Target, an M10 family metallopeptidase C-terminal domain-containing protein from Sinorhizobium (possibly a single domain): MTSQRGVIASLANVSANTTDAAGDTYYSIENLIGTNYGDQLYGNSAGNGLTGGNGNDSVAAGDGNDAIYGGAGADRLWGQGGADRFLFKSVAESSGTLVDTIFDFVPSSGDRIDVSAIDASVNTSGNQGFTFIGTAAFKGRAGEFRYVKEASDTYIYADVNGDKKADLAIHLDEAVTLTKDFFIL

Starting minibinder, 69 residues: DPHNYTLILESDGIRAIRQEGNRVIINFDGGTATADLSDLTDDEVAISYTDADGNTYSVTIVRDADRRR

Folding the sequences together gives this model.
Amino acid sequence: MTSQRGVIASLANVSANTTDAAGDTYYSIENLIGTNYGDQLYGNSAGNGLTGGNGNDSVAAGDGNDAIYGGAGADRLWGQGGADRFLFKSVAESSGTLVDTIFDFVPSSGDRIDVSAIDASVNTSGNQGFTFIGTAAFKGRAGEFRYVKEASDTYIYADVNGDKKADLAIHLDEAVTLTKDFFIL
Amino acid sequence: DPHNYTLILESDGIRAIRQEGNRVIINFDGGTATADLSDLTDDEVAISYTDADGNTYSVTIVRDADRRR
Repeated sequence: MTSQRGVIASLANVSANTTDAAGDTYYSIENLIGTNYGDQLYGNSAGNGLTGGNGNDSVAAGDGNDAIYGGAGADRLWGQGGADRFLFKSVAESSGTLVDTIFDFVPSSGDRIDVSAIDASVNTSGNQGFTFIGTAAFKGRAGEFRYVKEASDTYIYADVNGDKKADLAIHLDEAVTLTKDFFIL
Repeated sequence: DPHNYTLILESDGIRAIRQEGNRVIINFDGGTATADLSDLTDDEVAISYTDADGNTYSVTIVRDADRRR
């Protein structure tokens, strides 16, 4: 390992102790925030909050209902079991050549992609929500949110300035038919 | 009552995190640091380790706000 490397951090050996009726207080680490380098973060069976930070990170959340925030860079994200929320807080965090990939998006398990923190229209003051237009092409209205299903994968795109070009892109490593309900807009 | 914590990983060389009861054990490339979560009085505290070569490693432990469980 070089001194420029990120971390490998796992919560798998962090276990809740609920073994007695004496009312013992239990303290639990459920959340990790990574470095500015390429990190490898692993959750456990609790509801974990995992943040990659800058760098190209790998995040595997484990069982449990997890919140996963890759941050900047091209991140590789696995929700694994449970109802997981994949958070994107700005278009710059997943765009151009540094696009995040979600490898196991399972909306039937409750997985959701949360873009509600992103202002859908940079041309209008305040925080606007996105309009899901399915597979339709961008029509030039700021705040359009669409997807393209390909043979083996899926791409999600958003246009925040109305120029009909994607400002946000998210990659799913499966071919998935998406509905508005899979997103928190 | 249960308390939840976030670890902010401030340096490379962190390889494992383990918890035994209230004791957190952090394995770095060059050694081990521990903290007992029940002894923490501040909302945020840094744990650091300096190896024989003078390299420093640190983790910040933050008490999560108002996450009752």

The binder's first strand pairs, backbone to backbone, with the target stretch from Tyr26 to Ile33. Its side chains meet target Tyr27 and the aliphatic Val7, Ile29, Leu32 and Ile33, while its second strand reaches target Asn13 and Val14. All structures and binding effects here are computed estimates, awaiting experimental tests. Each mutant is compared with its parent, the best design so far.

The first mutant has serine in place of Leu9 and tyrosine in place of Asp64. Leu9 rests against target Val7, Leu32 and Gly34, and Asp64 hydrogen-bonds to target Asn31. The pair is predicted to be severely damaging. No reliable pose emerges; lost hydrophobic packing or the lost hydrogen bond could be responsible.

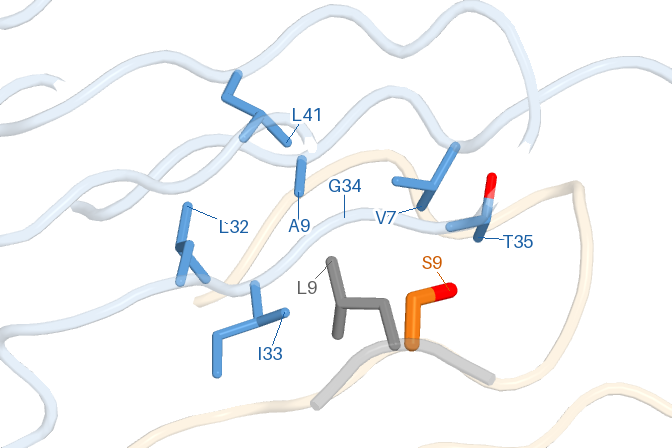
Serine (orange) in place of binder Leu9 (gray), with target residues including Val7, Leu32 and Gly34 in blue. Only one of the repeated predictions is pictured each time, with dashes for its possible hydrogen bonds; the text goes by what most predictions agree on, which may be fewer bonds.

Leucine goes in place of Ile14, a loop residue that touches target Val7 and shares a backbone hydrogen bond with target Ile8. The replacement is predicted to be neutral, and the parent stays. Leu14 meets target Ala9 instead, which may compensate.

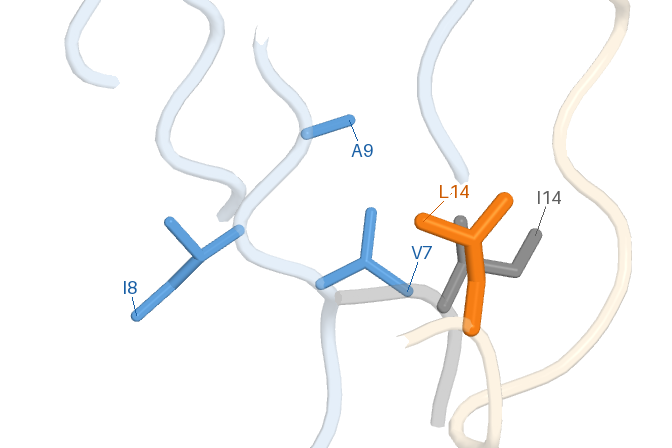
Leucine in place of binder Ile14, beside target Val7, Ile8 and Ala9.

Arginine in place of Ile17 comes with threonine in place of Ser38. Ile17, on the second strand, grazes target residues including Ala9, Val14 and Leu32; Ser38 leans on target Tyr27. This mutant scores far below the parent and cannot be placed confidently. A long, charged side chain may suit that largely nonpolar patch poorly, though Thr38 could contribute.

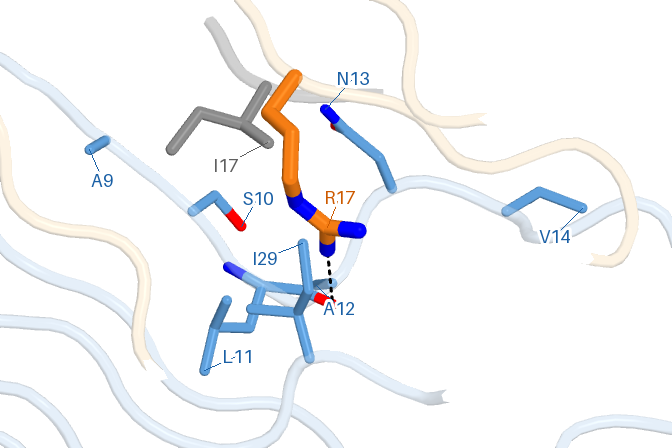
Arginine in place of binder Ile17, near target Ala9, Ser10, Asn13 and Val14.

The next mutant carries tryptophan in place of Tyr5 and tyrosine in place of Ser11. Tyr5 lies against target Tyr27 and Ile29, while Ser11 only brushes target Val7 and Thr35. The modelled interaction gets weaker. Trp5 keeps the Ile29 contact but loses Tyr27 and a backbone bond to target Asn31, and binder His3 loses its bond to target Tyr26. Added bulk at either position may disturb strand pairing.

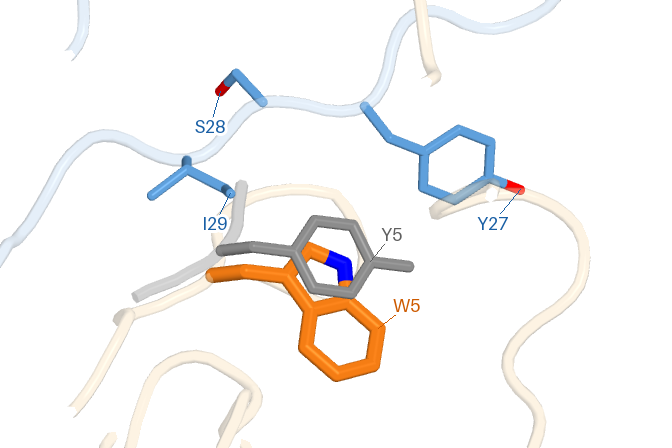
Tryptophan in place of binder Tyr5, with target Tyr27, Ser28 and Ile29.

Tyrosine is tried in place of Leu7, which sits midway along the first strand against target Ile29 and Leu32. It is predicted to impair binding greatly. No dependable pose remains, suggesting that this aliphatic surface cannot accommodate a larger ring with a polar tip.

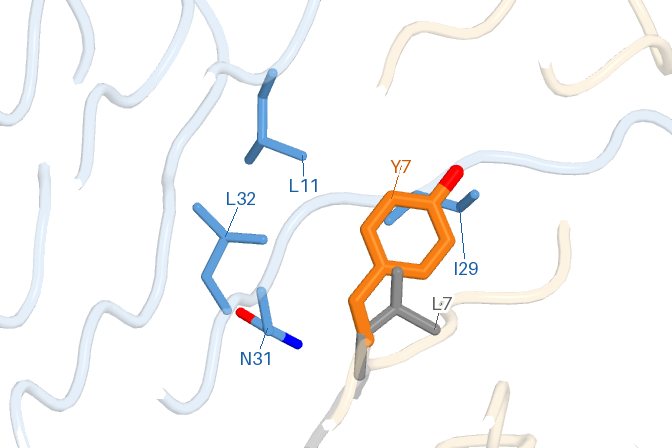
Tyrosine in place of binder Leu7, among target Leu11, Ile29, Asn31 and Leu32.

Arginine in place of His3 accompanies serine in place of Asp12. His3 pairs with target Tyr26 and Ser28 and touches Tyr27 between them; Asp12 contacts target Arg5. The combination is predicted to be tolerated, without displacing the parent. Arg3 keeps those contacts and adds target Thr25, while Ser12 turns to target Ser3 and Tyr37. Preserved backbone pairing may explain the tolerance.

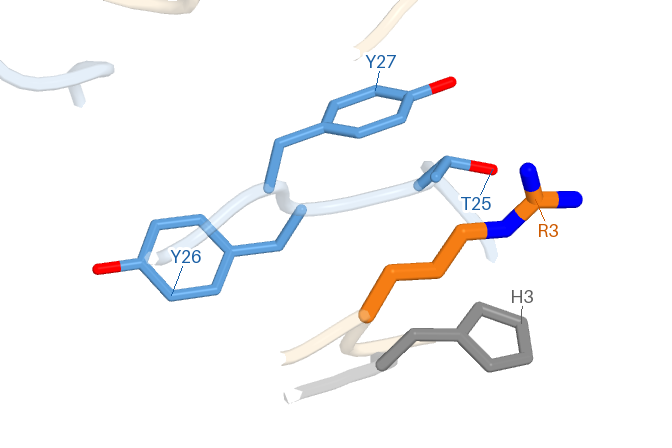
Arginine in place of binder His3, alongside target Thr25, Tyr26 and Tyr27.

Histidine goes in place of Arg15, a second-strand residue that skims target Gly6, Val7 and Ile8. The replacement is predicted to be beneficial, and this mutant becomes the parent. His15 only grazes target Ile8, so direct contacts do not explain the gain. Removing positive charge near target Arg5 is one possibility.

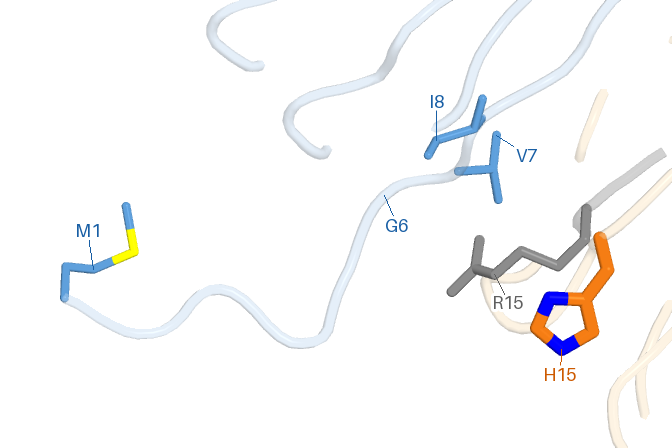
Histidine in place of binder Arg15, near target Gly6, Val7 and Ile8.

With lysine in place of Arg18, which rests on target Asn13, the modelled interaction is essentially unchanged. Lys18 makes the same contact, as seems reasonable for another long, positive side chain. The parent is retained.

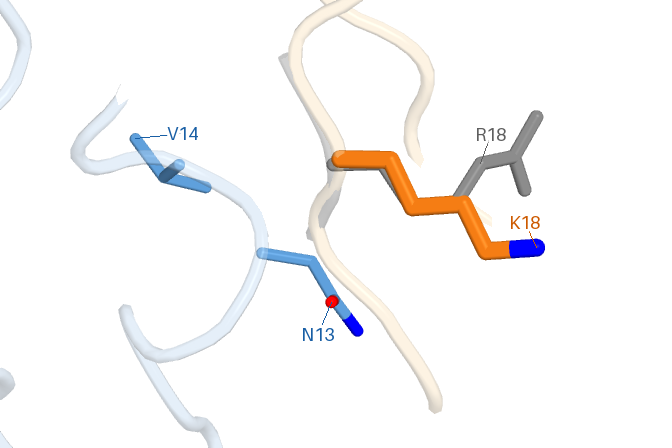
Lysine in place of binder Arg18, beside target Asn13 and Val14.

Glutamate is tried in place of Leu9, which in this parent touches target Gly34 and pairs with the backbone of target Ile33. The mutant scores far below the parent, with no trustworthy pose. Together with the earlier serine mutant, this suggests that position 9 needs a nonpolar side chain.

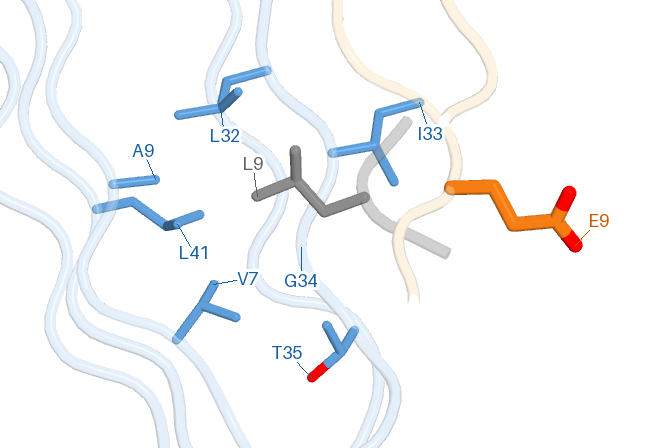
Glutamate in place of binder Leu9, overlaid on the parent's pose, with target Val7, Leu32, Ile33 and Gly34.

Methionine goes in place of Leu37, a loop residue against target Tyr27. It is predicted to be neutral and is not kept. Met37 reaches target Tyr27 and Ile29, but binder His3 and Asp12 lose contacts, perhaps cancelling any gain.

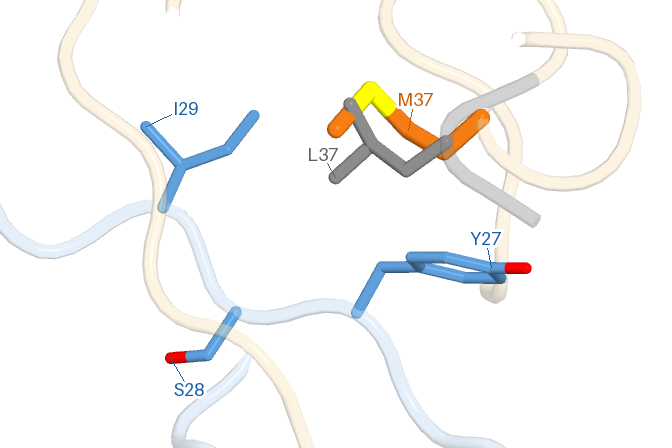
Methionine in place of binder Leu37, with target Tyr27, Ser28 and Ile29.

Another mutant combines threonine in place of Asn4, which touches target Glu30, with glutamate in place of Asp12, which touches target Arg5. It scores level with the parent, which stays. Both contacts persist, and the longer Glu12 also reaches target Gln4, apparently to no net advantage.

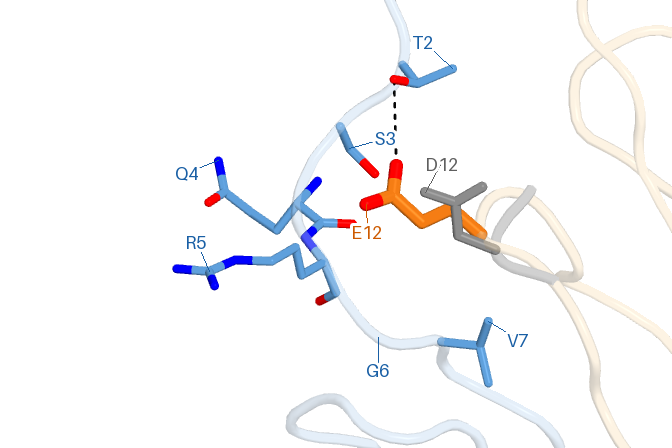
Glutamate in place of binder Asp12, near target Gln4 and Arg5.

Alanine goes in place of Ser11, the loop residue lightly touching target Val7 and Thr35. This is predicted to be strongly deleterious. Ala11 remains peripheral, and binder Gln19 loses its backbone bond to target Asn13, which hardly accounts for so large an effect. Serine may support the loop's shape, a reading consistent with the earlier mutant carrying tyrosine here.

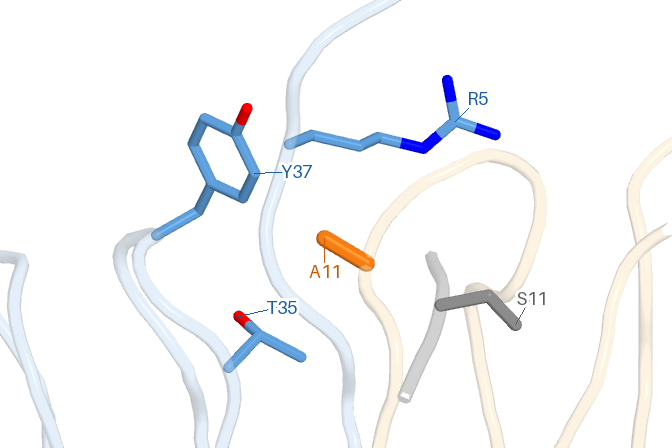
Alanine in place of binder Ser11, with target Arg5, Thr35 and Tyr37.

Alanine is also tried in place of Tyr5, whose ring meets target Tyr27 and Ile29. The replacement is predicted to be tolerated, though it is not adopted. Ala5 still touches Ile29 and keeps the backbone bonds to target Ser28, Glu30 and Asn31, while binder Arg63 gains a hydrogen bond to target Tyr27. Pairing seems to matter more here than the ring.

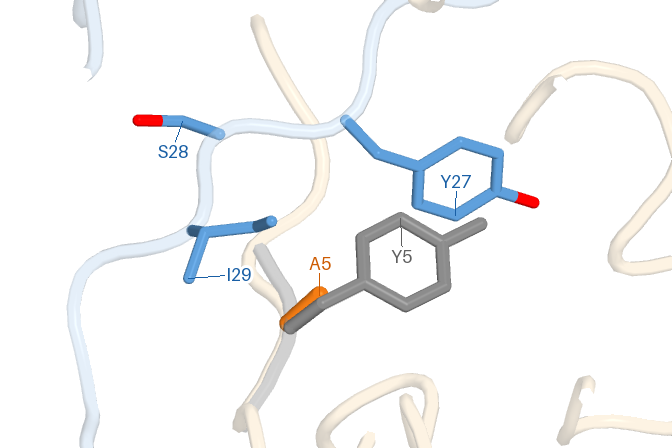
Alanine in place of binder Tyr5, facing target Tyr27, Ser28 and Ile29.

Threonine in place of Asn4, next to target Glu30, now appears alone. The mutant scores above the parent and succeeds it. Thr4 touches the same residue, and binder Asp12 leaves target Arg5, so the contacts offer no clear reason. Threonine's preference for strands may help, and Glu12 may have masked that benefit earlier.

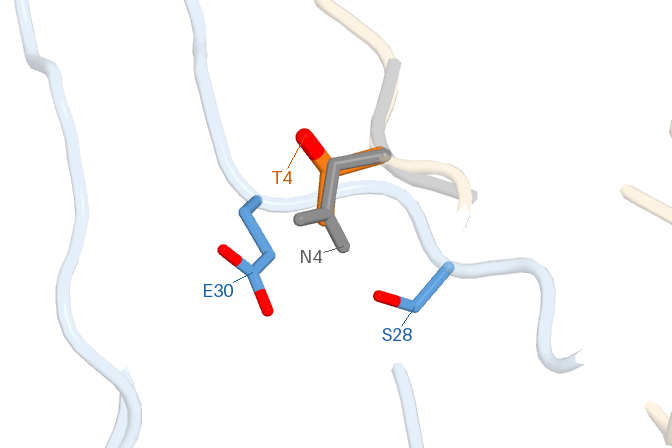
Threonine in place of binder Asn4, beside target Ser28 and Glu30.

Lysine in place of Leu37 comes with glutamate in place of Arg67. In this parent, Leu37 covers target Tyr27, Ser28 and Ile29, and Arg67 forms a salt bridge with target Glu30. The modelled interaction gets much weaker. The binder shifts, Lys37 retains only Ile29, the bridge disappears, and binder Leu7 loses target Ile29. Charge on a hydrophobic patch and charge reversal near Glu30 are both plausible causes.

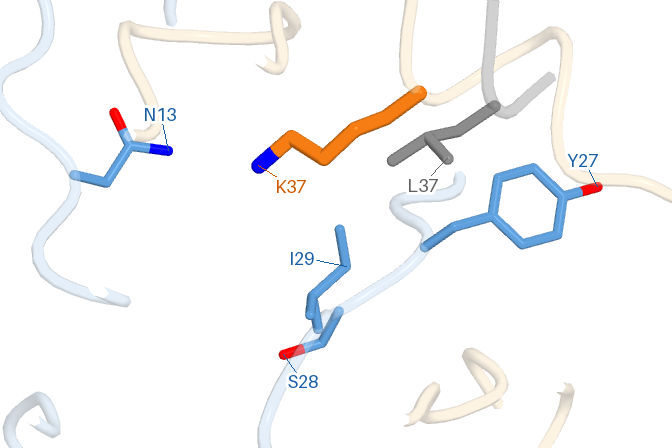
Lysine in place of binder Leu37, with target Asn13, Tyr27, Ser28 and Ile29.

Histidine in place of Pro2 is paired with asparagine in place of Asp51. Pro2 lies on target Tyr26, whereas Asp51 has no lasting target contact. The pair is predicted to be advantageous, and both are carried forward. His2 keeps Tyr26 and hydrogen-bonds to target Ser28 and Glu30, and binder Asp1 gains backbone bonds to target Asp24 and Tyr26. Extended strand pairing is a likely explanation, although an indirect effect of Asn51, still off the interface, cannot be excluded.

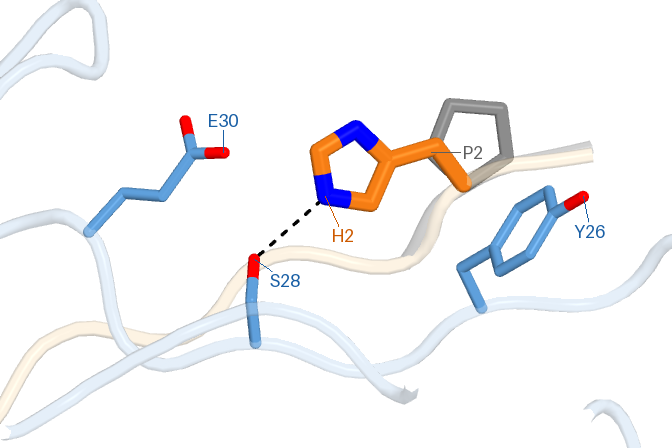
Histidine in place of binder Pro2, alongside target Tyr26, Ser28 and Glu30.

Glutamate in place of Asp12 returns with aspartate in place of Asn27. Asp12 again contacts target Arg5, while Asn27, on the binder's third strand, has no steady target partner. The mutant is predicted to be neutral, so the parent stands. Glu12 merely brushes target Ser3, Arg5 and Val7, and Asp27 stays unengaged, suggesting that close contact with Arg5 is dispensable.

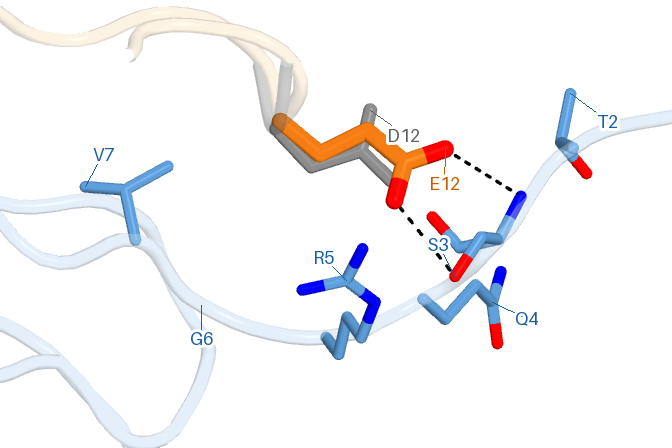
Glutamate in place of binder Asp12, with target Ser3, Arg5 and Val7.

The best design overall carries His2, Thr4, His15 and Asn51, and scores far above the start with a confidently predicted interface: DHHTYTLILESDGIHAIRQEGNRVIINFDGGTATADLSDLTDDEVAISYTNADGNTYSVTIVRDADRRR

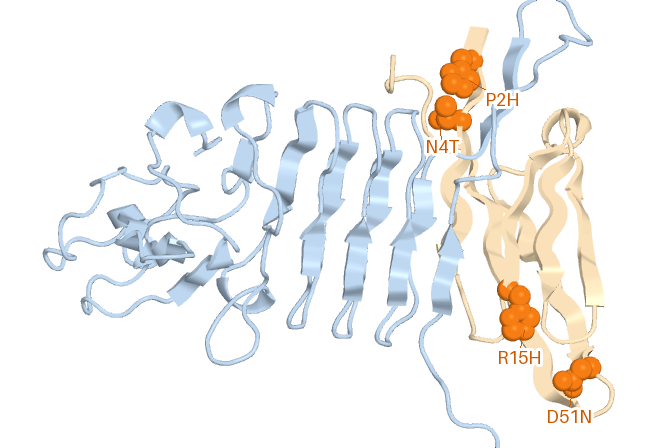
The final complex, with the target pale blue, the binder pale orange and side chains that differ from the start as orange spheres.

The predictions favor a binder whose first strand pairs along the target from Asp24 to Ile33. On that strand they favor leucine at positions 7 and 9 for nonpolar packing, threonine at 4, and hydrogen-bonding histidine at 2, tested only alongside Asn51. Elsewhere in the binder they favor serine at 11, histidine over arginine at 15, leucine or methionine at 37, and probably a nonpolar residue at 17. Positions 3, 5, 12, 14 and 18 allow some variation. The predictions disfavor tyrosine at 7, glutamate at 9 and alanine at 11. Less certainly, because the evidence comes from paired replacements, they also disfavor extra bulk at 5, positive charge at 17 or 37, and negative charge near target Glu30.